The starting design is a nanobody modelled against a bacterial ABM domain-containing protein. Its CDR1 loop lies mainly on the target's helices, while CDR2 and CDR3 reach the neighbouring strands.

Target sequence: MIQISGTIKLGRTIDAATRKAIVEMVRASRAEDGCLDYTFASDIADPDTLILFERWRDRAALDAHGQSEHMAEFQKVMAANPPQSRDLRIYETDDGQPLG

Starting nanobody: QVQLQESGGGLVQAGGSLRLSCAASGFTVFYYDMGWYRQAPGKEREFVAAIKFLFGTEYADSVKGRFTISRDNAKNTVYLQMNSLKPEDTAVYYCAARVLESGRLQDYWGQGTQVTVSS

Predicted structure:
């Protein structure tokens, strides 16, 4: 299982076009074969910071996601107004143990 | 197997342009940081440009405004567009990637492509 997670500092308030692109990307990504989780969230303490959380079954699923049409469309929108910075990490790991 | 293959180098007059390509196999370029480095004779290898996972680009101060890094996910290829070339840009240009293998990020390098800028 492959996890990608971390923060993206926008450096500005998210605009309507970017919000729409994120929603479309999330929904399309969640429908992919091998997508276990895909979420963008706002940091409640710092709303201009996005939290990204992805989990993929294997490398093949991740590679297919990277070449998807919805990824290409998402990149065009984000490139027009890029984030200020990011701290994203990739893990090759197990499913973890549930707490509680 | 991870492999990187550069192409597009050559001889160009000062003020000219070249576009370098780095074709990747064994991983998708989108999910990893990819970059260009260069090494002139008798000098250490130096950073030129990087394109980061999802968004973001970085450039060495010496090339900022003249060079542009980009990627084409469908072709699994990273490009370096070099404009307003100067004799000081003469070097072997290397494509590099940091790819997750066996739970660790590993560095991979191409064989390099020669860029020569004549005055």
């Amino acid at each position: 299982m492959i996890q990608i997670s971390g923060t993206i500092k926008l450096g500005r308030t998210i605009d309507a076009a970017t919000r729409k692109a994120i929603v479309e990307m999330v929904r399309a990504s969640r429908a992919e074969d091998g997508c276990l989780d895909y979420t963008f969230a706002s940091d409640i303490a710092d709303p201009d910071t996005l939290i990204l959380f992805e989990r993929w079954r294997d490398r093949a699923a991740l590679d297919a996601h990277g070449q998807s049409e919805h990824m290409a469309e998402f990149q065009k929108v984000m490139a027009a107004n890029p984030p200020q910075s990011r701290d994203l990490r990739i893990y090759e790991t197990d499913d973890g143990q549930p707490l509680g | 197997q991870v492999q990187l293959q550069e192409s597009g180098g050559g001889l160009v007059q000062a003020g000219g342009s070249l576009r370098l390509s780095c074709a990747a196999s064994g991983f998708t370029v989108f999910y990893y940081d990819m970059g260009w480095y260069r090494q002139a004779p008798g000098k250490e290898r130096e950073f030129v440009a990087a394109i980061k996972f999802l968004f973001g680009t970085e450039y060495a101060d010496s090339v900022k405004g003249r060079f542009t890094i980009s990627r084409d996910n469908a072709k699994n290829t990273v490009y370096l567009q070099m404009n307003s070339l100067k004799p000081e840009d003469t070097a072997v240009y290397y494509c590099a990637a940091r790819v997750l293998e066996s739970g660790r990020l590993q560095d991979y390098w191409g064989q390099g492509t020669q860029v020569t800028v004549s005055s």

Numbering runs sequentially along each chain, not by an antibody scheme. All structures and effects on binding here are computed, not measured. Each step makes replacements in the incumbent, the best nanobody so far, and is compared with it.

What do G26W and F55I do together? G26 in CDR1 hydrogen-bonds through its backbone to target R59, and F55 in CDR2 rests against target I8, M78, P83 and R86.

Result: The pair is computed to be neutral, so the incumbent stays. W26 keeps the bond, which needs no particular side chain, and I55 settles against target S85 and R86.

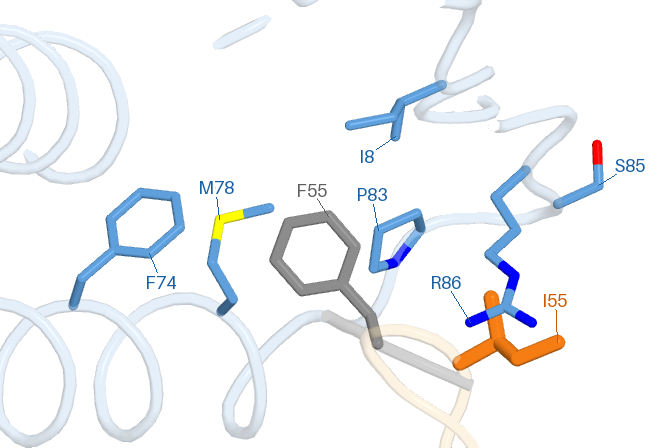
F55I near target I8, M78, P83, S85 and R86, with the old side chain gray, the new one orange and target residues blue. Dashes in these pictures mark polar contacts in a single prediction; only those that persist from model to model count as bonds in the text.

How about Y31M with F55V? Besides shrinking position 55, this removes a CDR1 tyrosine that touches target I4, L62, H65 and G66 and hydrogen-bonds to target E54 and H65.

Result: The computed effect is neutral, and neither is kept. M31 touches target L62, H65 and G66, and V55 only target R86. The tyrosine's hydrogen bonds appear dispensable.

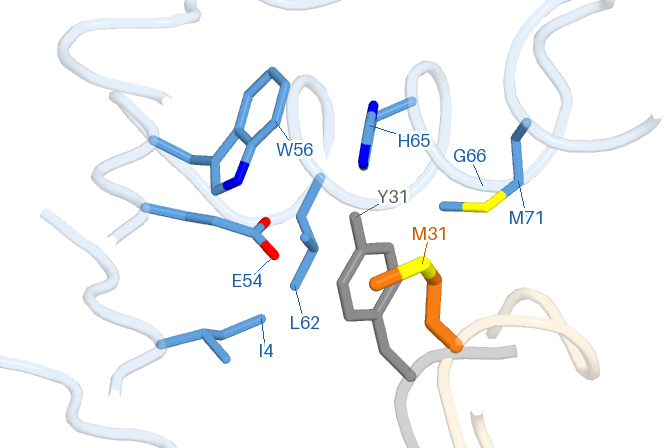
Y31M among target I4, E54, L62, H65 and G66.

What if that tyrosine becomes proline, Y31P, alongside L54G, which removes a CDR2 leucine lying against target F74?

Result: This step is computed to be neutral too, and is set aside. P31 meets target I4 and L62, and the G54 backbone bonds to target R86, perhaps offsetting lost packing.

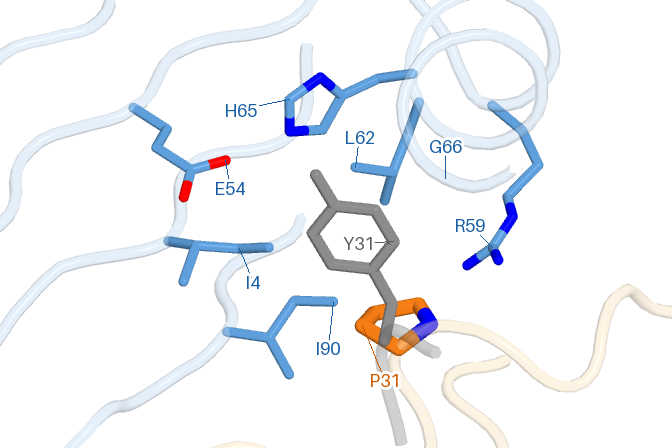
Y31P beside target I4, E54, L62 and H65.

What does F55Y do alone, adding a hydroxyl to the ring beside target I8 and M78?

Result: With no appreciable computed change, the incumbent stands. Y55 shifts to target A79 and P82 and bonds through its backbone to target R86, apparently an even trade.

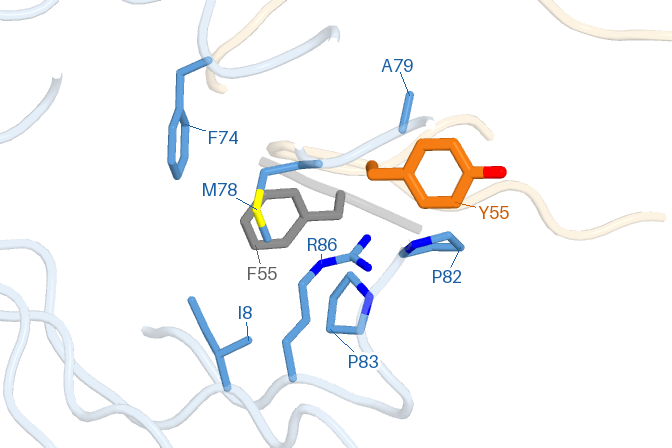
F55Y with target I8, M78, A79, P82 and R86.

What follows from F30D and Y32Q in CDR1? F30 lies against target M71 and Q75, while Y32 only grazes target R59 and I90.

Result: The pair is computed to be unfavorable, with no reliable placement on the target. A carboxylate probably suits the nonpolar methionine poorly, though Y32Q may contribute.

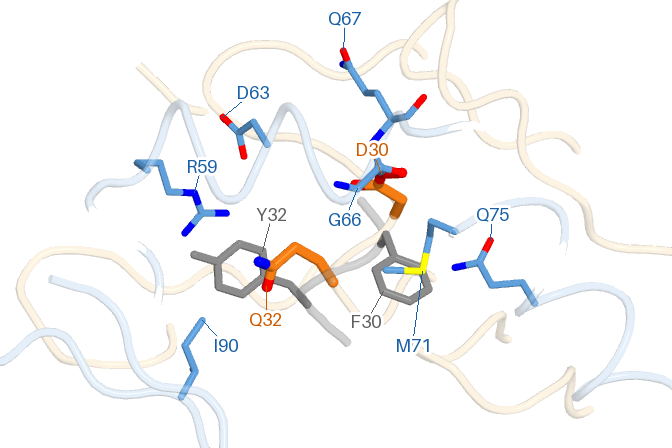
F30D and Y32Q near target R59, M71, Q75 and I90.

How do T28S and L100F fare? T28 in CDR1 touches target D63. L100 in CDR3 lies on target I90 and E92, its backbone bonded to target R59.

Result: Computed to be favorable, this pair enters the incumbent. S28 also reaches target Q67, and F100 adds target I2 and Y91 to the leucine's contacts. The ring plausibly covers these strands more fully, although this step cannot separate the two replacements.

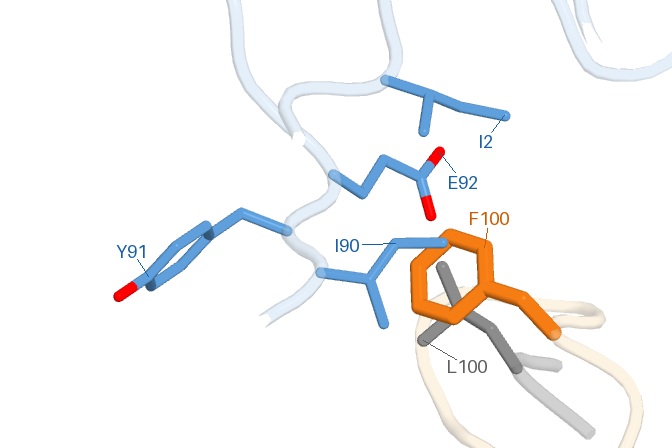
L100F against target I2, I90, Y91 and E92.

What about E101Y, at a CDR3 glutamate that only brushes target R59?

Result: It is computed to be strongly unfavorable, and the pose becomes uncertain. So slight a contact does not explain this; the acid may attract the arginine from a distance or support the loop.

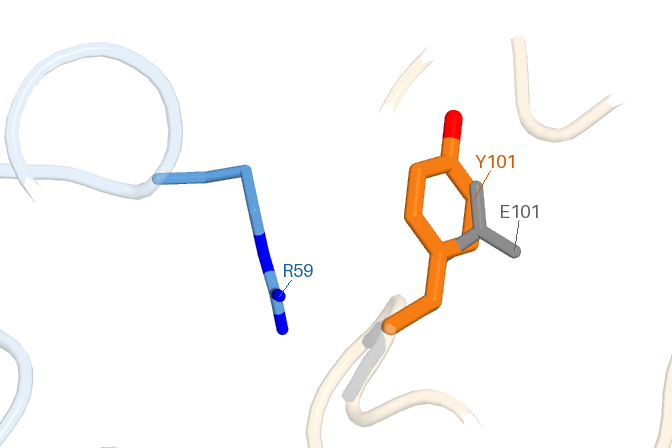
E101Y beside target R59.

What happens when S28R puts a long, positive side chain where serine touches target D63 and Q67?

Result: The replacement is computed to be highly unfavorable, leaving no dependable pose. Despite the nearby acid, a site that accepts serine and threonine may lack room for arginine.

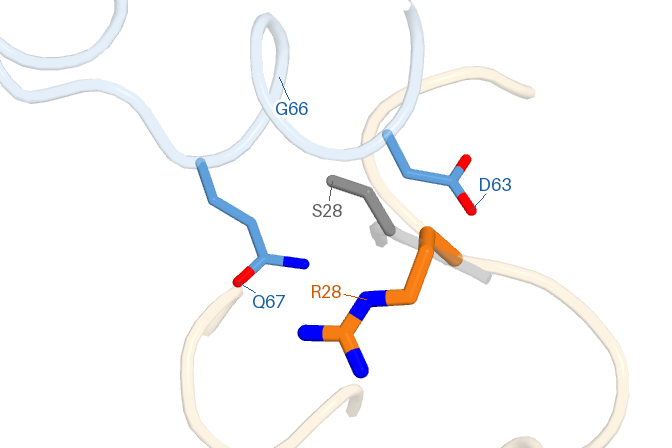
S28R near target D63, G66 and Q67.

And F55R with F100L? In the incumbent, F55 touches target I8, P83 and R86, while F100 covers target I2, I90, Y91 and E92.

Result: Together they are computed to be strongly unfavorable, with no trustworthy docking. Leucine at 100 was tolerated in the starting design, so suspicion falls partly on R55, whose charge could repel target R86.

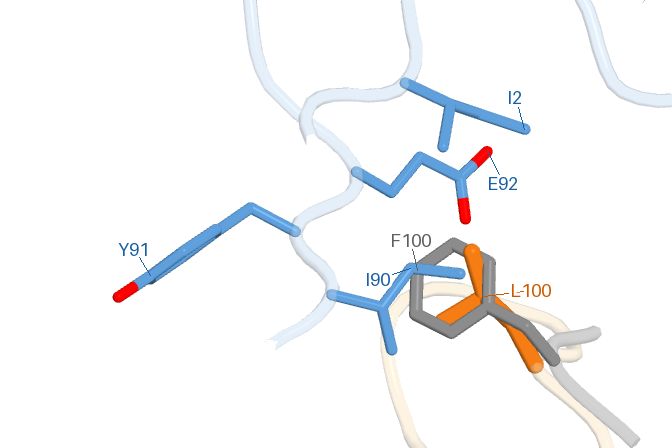
F100L with target I2, I90, Y91 and E92.

What do the acids Y32E and F100E bring? Y32 lightly touches target R59, L62 and D63, and F100 occupies its strand patch.

Result: The computed effect is very unfavorable, and the binder cannot be placed with confidence. E100 would bring negative charge near target E92 and the isoleucines, a likely cost, while the share of Y32E is unknown.

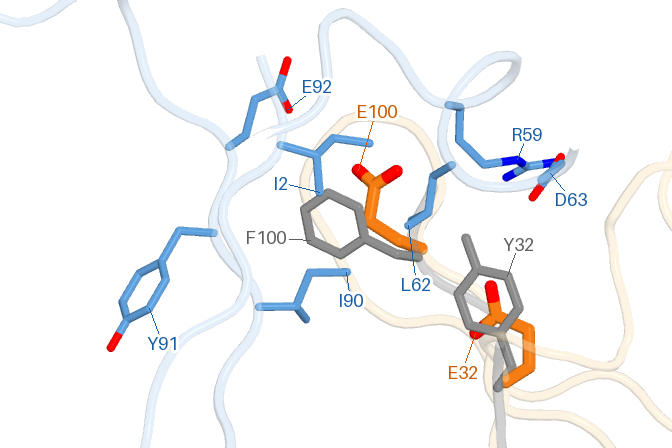
F100E and Y32E overlaid on the incumbent's pose, near target I2, R59, D63, I90 and E92.

How does G26L combine with F30I? The glycine's backbone bonds to target R59, and the phenylalanine meets target M71 and Q75.

Result: This combination is computed to be unfavorable. I30 keeps those partners and adds target G66, but L26 has no stable contact, and binder F100 loses target I2. Either replacement may shift how the nanobody sits.

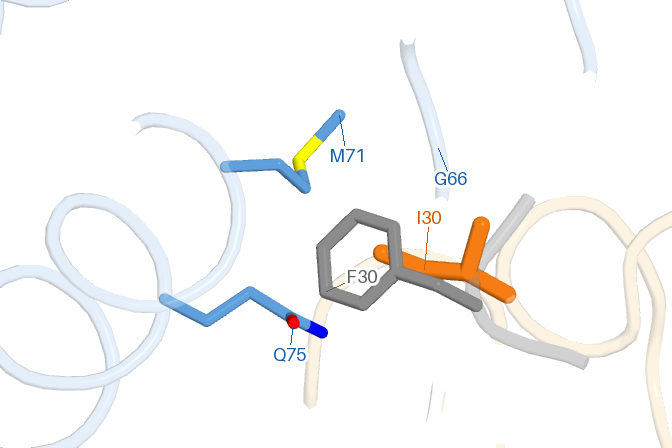
F30I beside target G66, M71 and Q75.

What does a larger ring, F100W, do where phenylalanine covers target I2, I90, Y91 and E92?

Result: Tryptophan is computed to be unfavorable. It keeps the same partners, but binder G103 loses its backbone bond to target E92 and binder L105 leaves target I90. The extra bulk probably displaces the rest of CDR3.

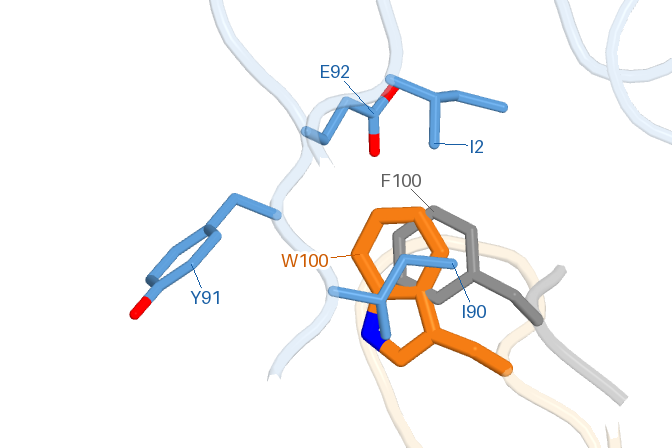
F100W against target I2, I90, Y91 and E92.

What if S28R, beside target D63 and Q67, comes with G103N, at the CDR3 glycine bonded to target E92?

Result: The step is computed to be strongly unfavorable and yields no convincing pose. S28R did likewise alone, so little can be learned about G103N.

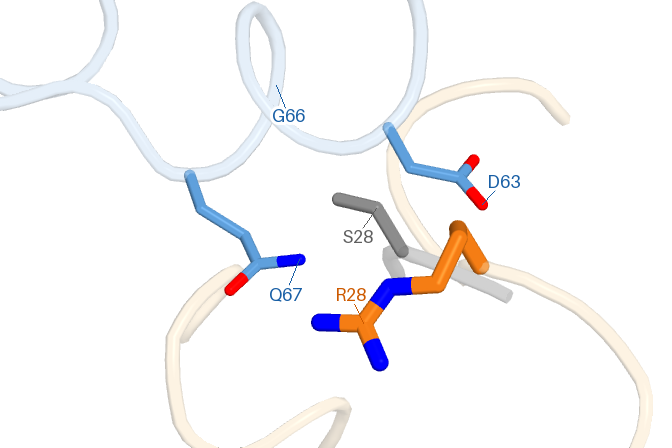
S28R with target D63, G66 and Q67.

How does F100D fare alone, exchanging the ring on target I2 and I90 for a short acid?

Result: Aspartate is computed to be highly unfavorable, with the pose unresolved. It probably sacrifices nonpolar packing while repelling target E92.

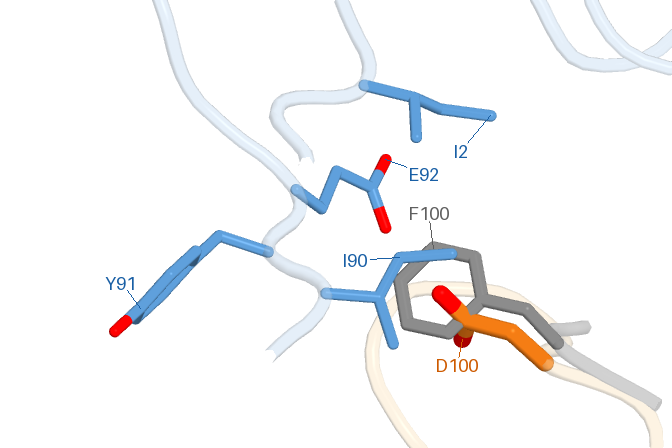
F100D overlaid on the incumbent's pose, with target I2, I90, Y91 and E92.

And F100Y, which adds only a hydroxyl to the ring on that same patch?

Result: This is computed to be unfavorable, and no reliable pose shows why. The hydroxyl may lack either room or a hydrogen-bond partner.

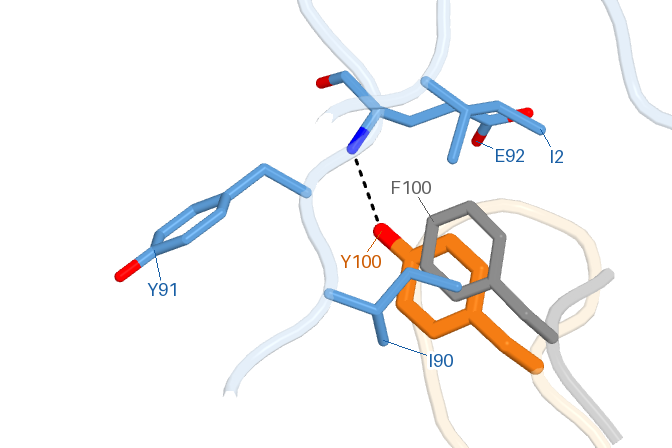
F100Y near target I2, I90, Y91 and E92.

What comes of L54D, at a CDR2 leucine that now touches target M71?

Result: The computed change is unfavorable. D54 contacts target R86, but binder F53 loses its backbone bond to that arginine, and binder F55 leaves target I8 and P83. The acid may pull the loop out of position.

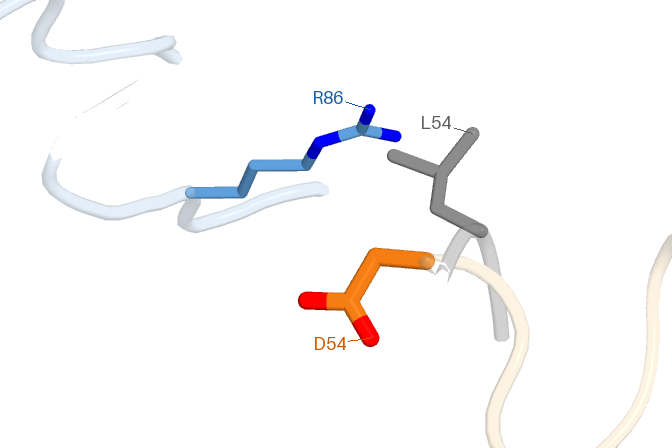
L54D beside target R86, with the incumbent overlaid on the variant's pose.

What do Y31N and K52I do? Y31 touches target I4, L62, H65, G66 and M71 and bonds to target E54, while K52 in CDR2 lies against target R86.

Result: The pair is computed to be strongly favorable and joins the incumbent. N31 touches target L62 and bonds to its backbone, while I52 only grazes target R86. Binder S28 gains hydrogen bonds to target G66 and Q67, and framework N73 also bonds to that glutamine. A smaller residue 31 may let CDR1 reseat, and losing the lysine may ease repulsion from the arginine, but neither effect is isolated.

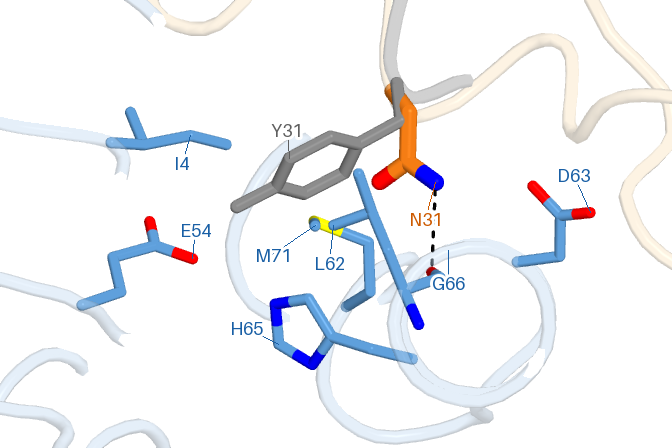
Y31N among target I4, E54, L62, H65, G66 and M71.

What about F55L, now that the ring rests on target S85 and R86?

Result: Leucine is computed to be favorable and is carried forward. It keeps both partners and adds target P83, while binder F53 gains target Q75. Its shape may suit this pose; the neutral isoleucine and valine steps involved an earlier incumbent and other replacements.

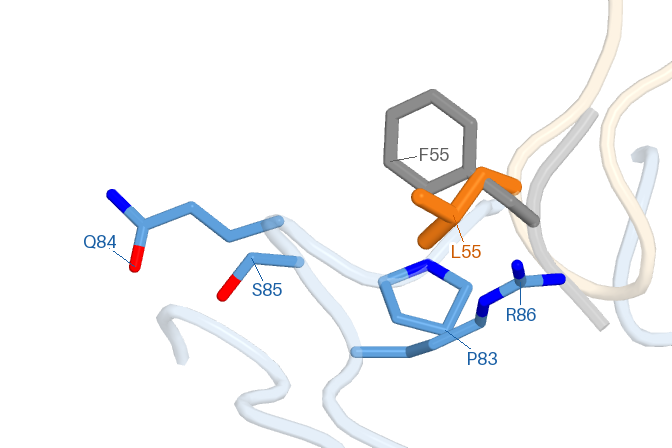
F55L against target P83, Q84, S85 and R86.

How do F30L and V99L fare? F30 touches target G66, M71 and A72 and bonds through its backbone to target Q75, while V99 in CDR3 skims target R59.

Result: They are computed to be strongly unfavorable, so the incumbent stays. Both leucines keep the old contacts, which therefore do not explain the drop. Binder S28 and N73 lose hydrogen bonds to target Q67, possibly outweighing a new salt bridge from binder E101 to target R59.

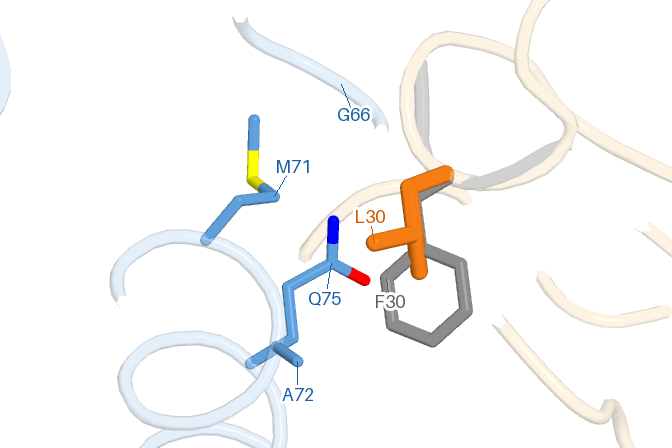
F30L near target G66, M71, A72 and Q75.

The best design overall carries T28S, Y31N, K52I, F55L and L100F. It is computed to be far more favorable than the start, with a confidently predicted interface.

Final nanobody: QVQLQESGGGLVQAGGSLRLSCAASGFSVFNYDMGWYRQAPGKEREFVAAIIFLLGTEYADSVKGRFTISRDNAKNTVYLQMNSLKPEDTAVYYCAARVFESGRLQDYWGQGTQVTVSS

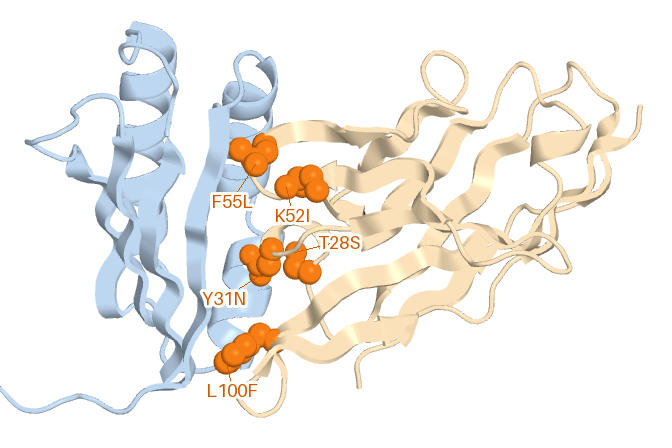
The final complex, with the target pale blue, the binder pale orange and side chains that differ from the start as orange spheres.

On the target's strands, the predictions favor phenylalanine at binder position 100, covering target I2, I90, Y91 and E92, with binder G103 and L105 close alongside and E101 retained. In CDR2 they favor nonpolar side chains: F53 on target L88 and Q75, L54 on target F74, and L55 on target P83, S85 and R86. That arginine also forms a salt bridge with binder D33.

Along the helices, they favor a small polar residue at binder position 28, bonding with framework N73 to target Q67, and the retained F30 on target M71. Binder N31, bonded to the backbone of target L62, is favored in combination with I52. They disfavor acids at binder positions 54 and 100, rings larger than phenylalanine at 100, tyrosine at 101 and arginine at 28. Replacing F30 or putting arginine at 55 also looks risky, though that evidence comes only from paired replacements.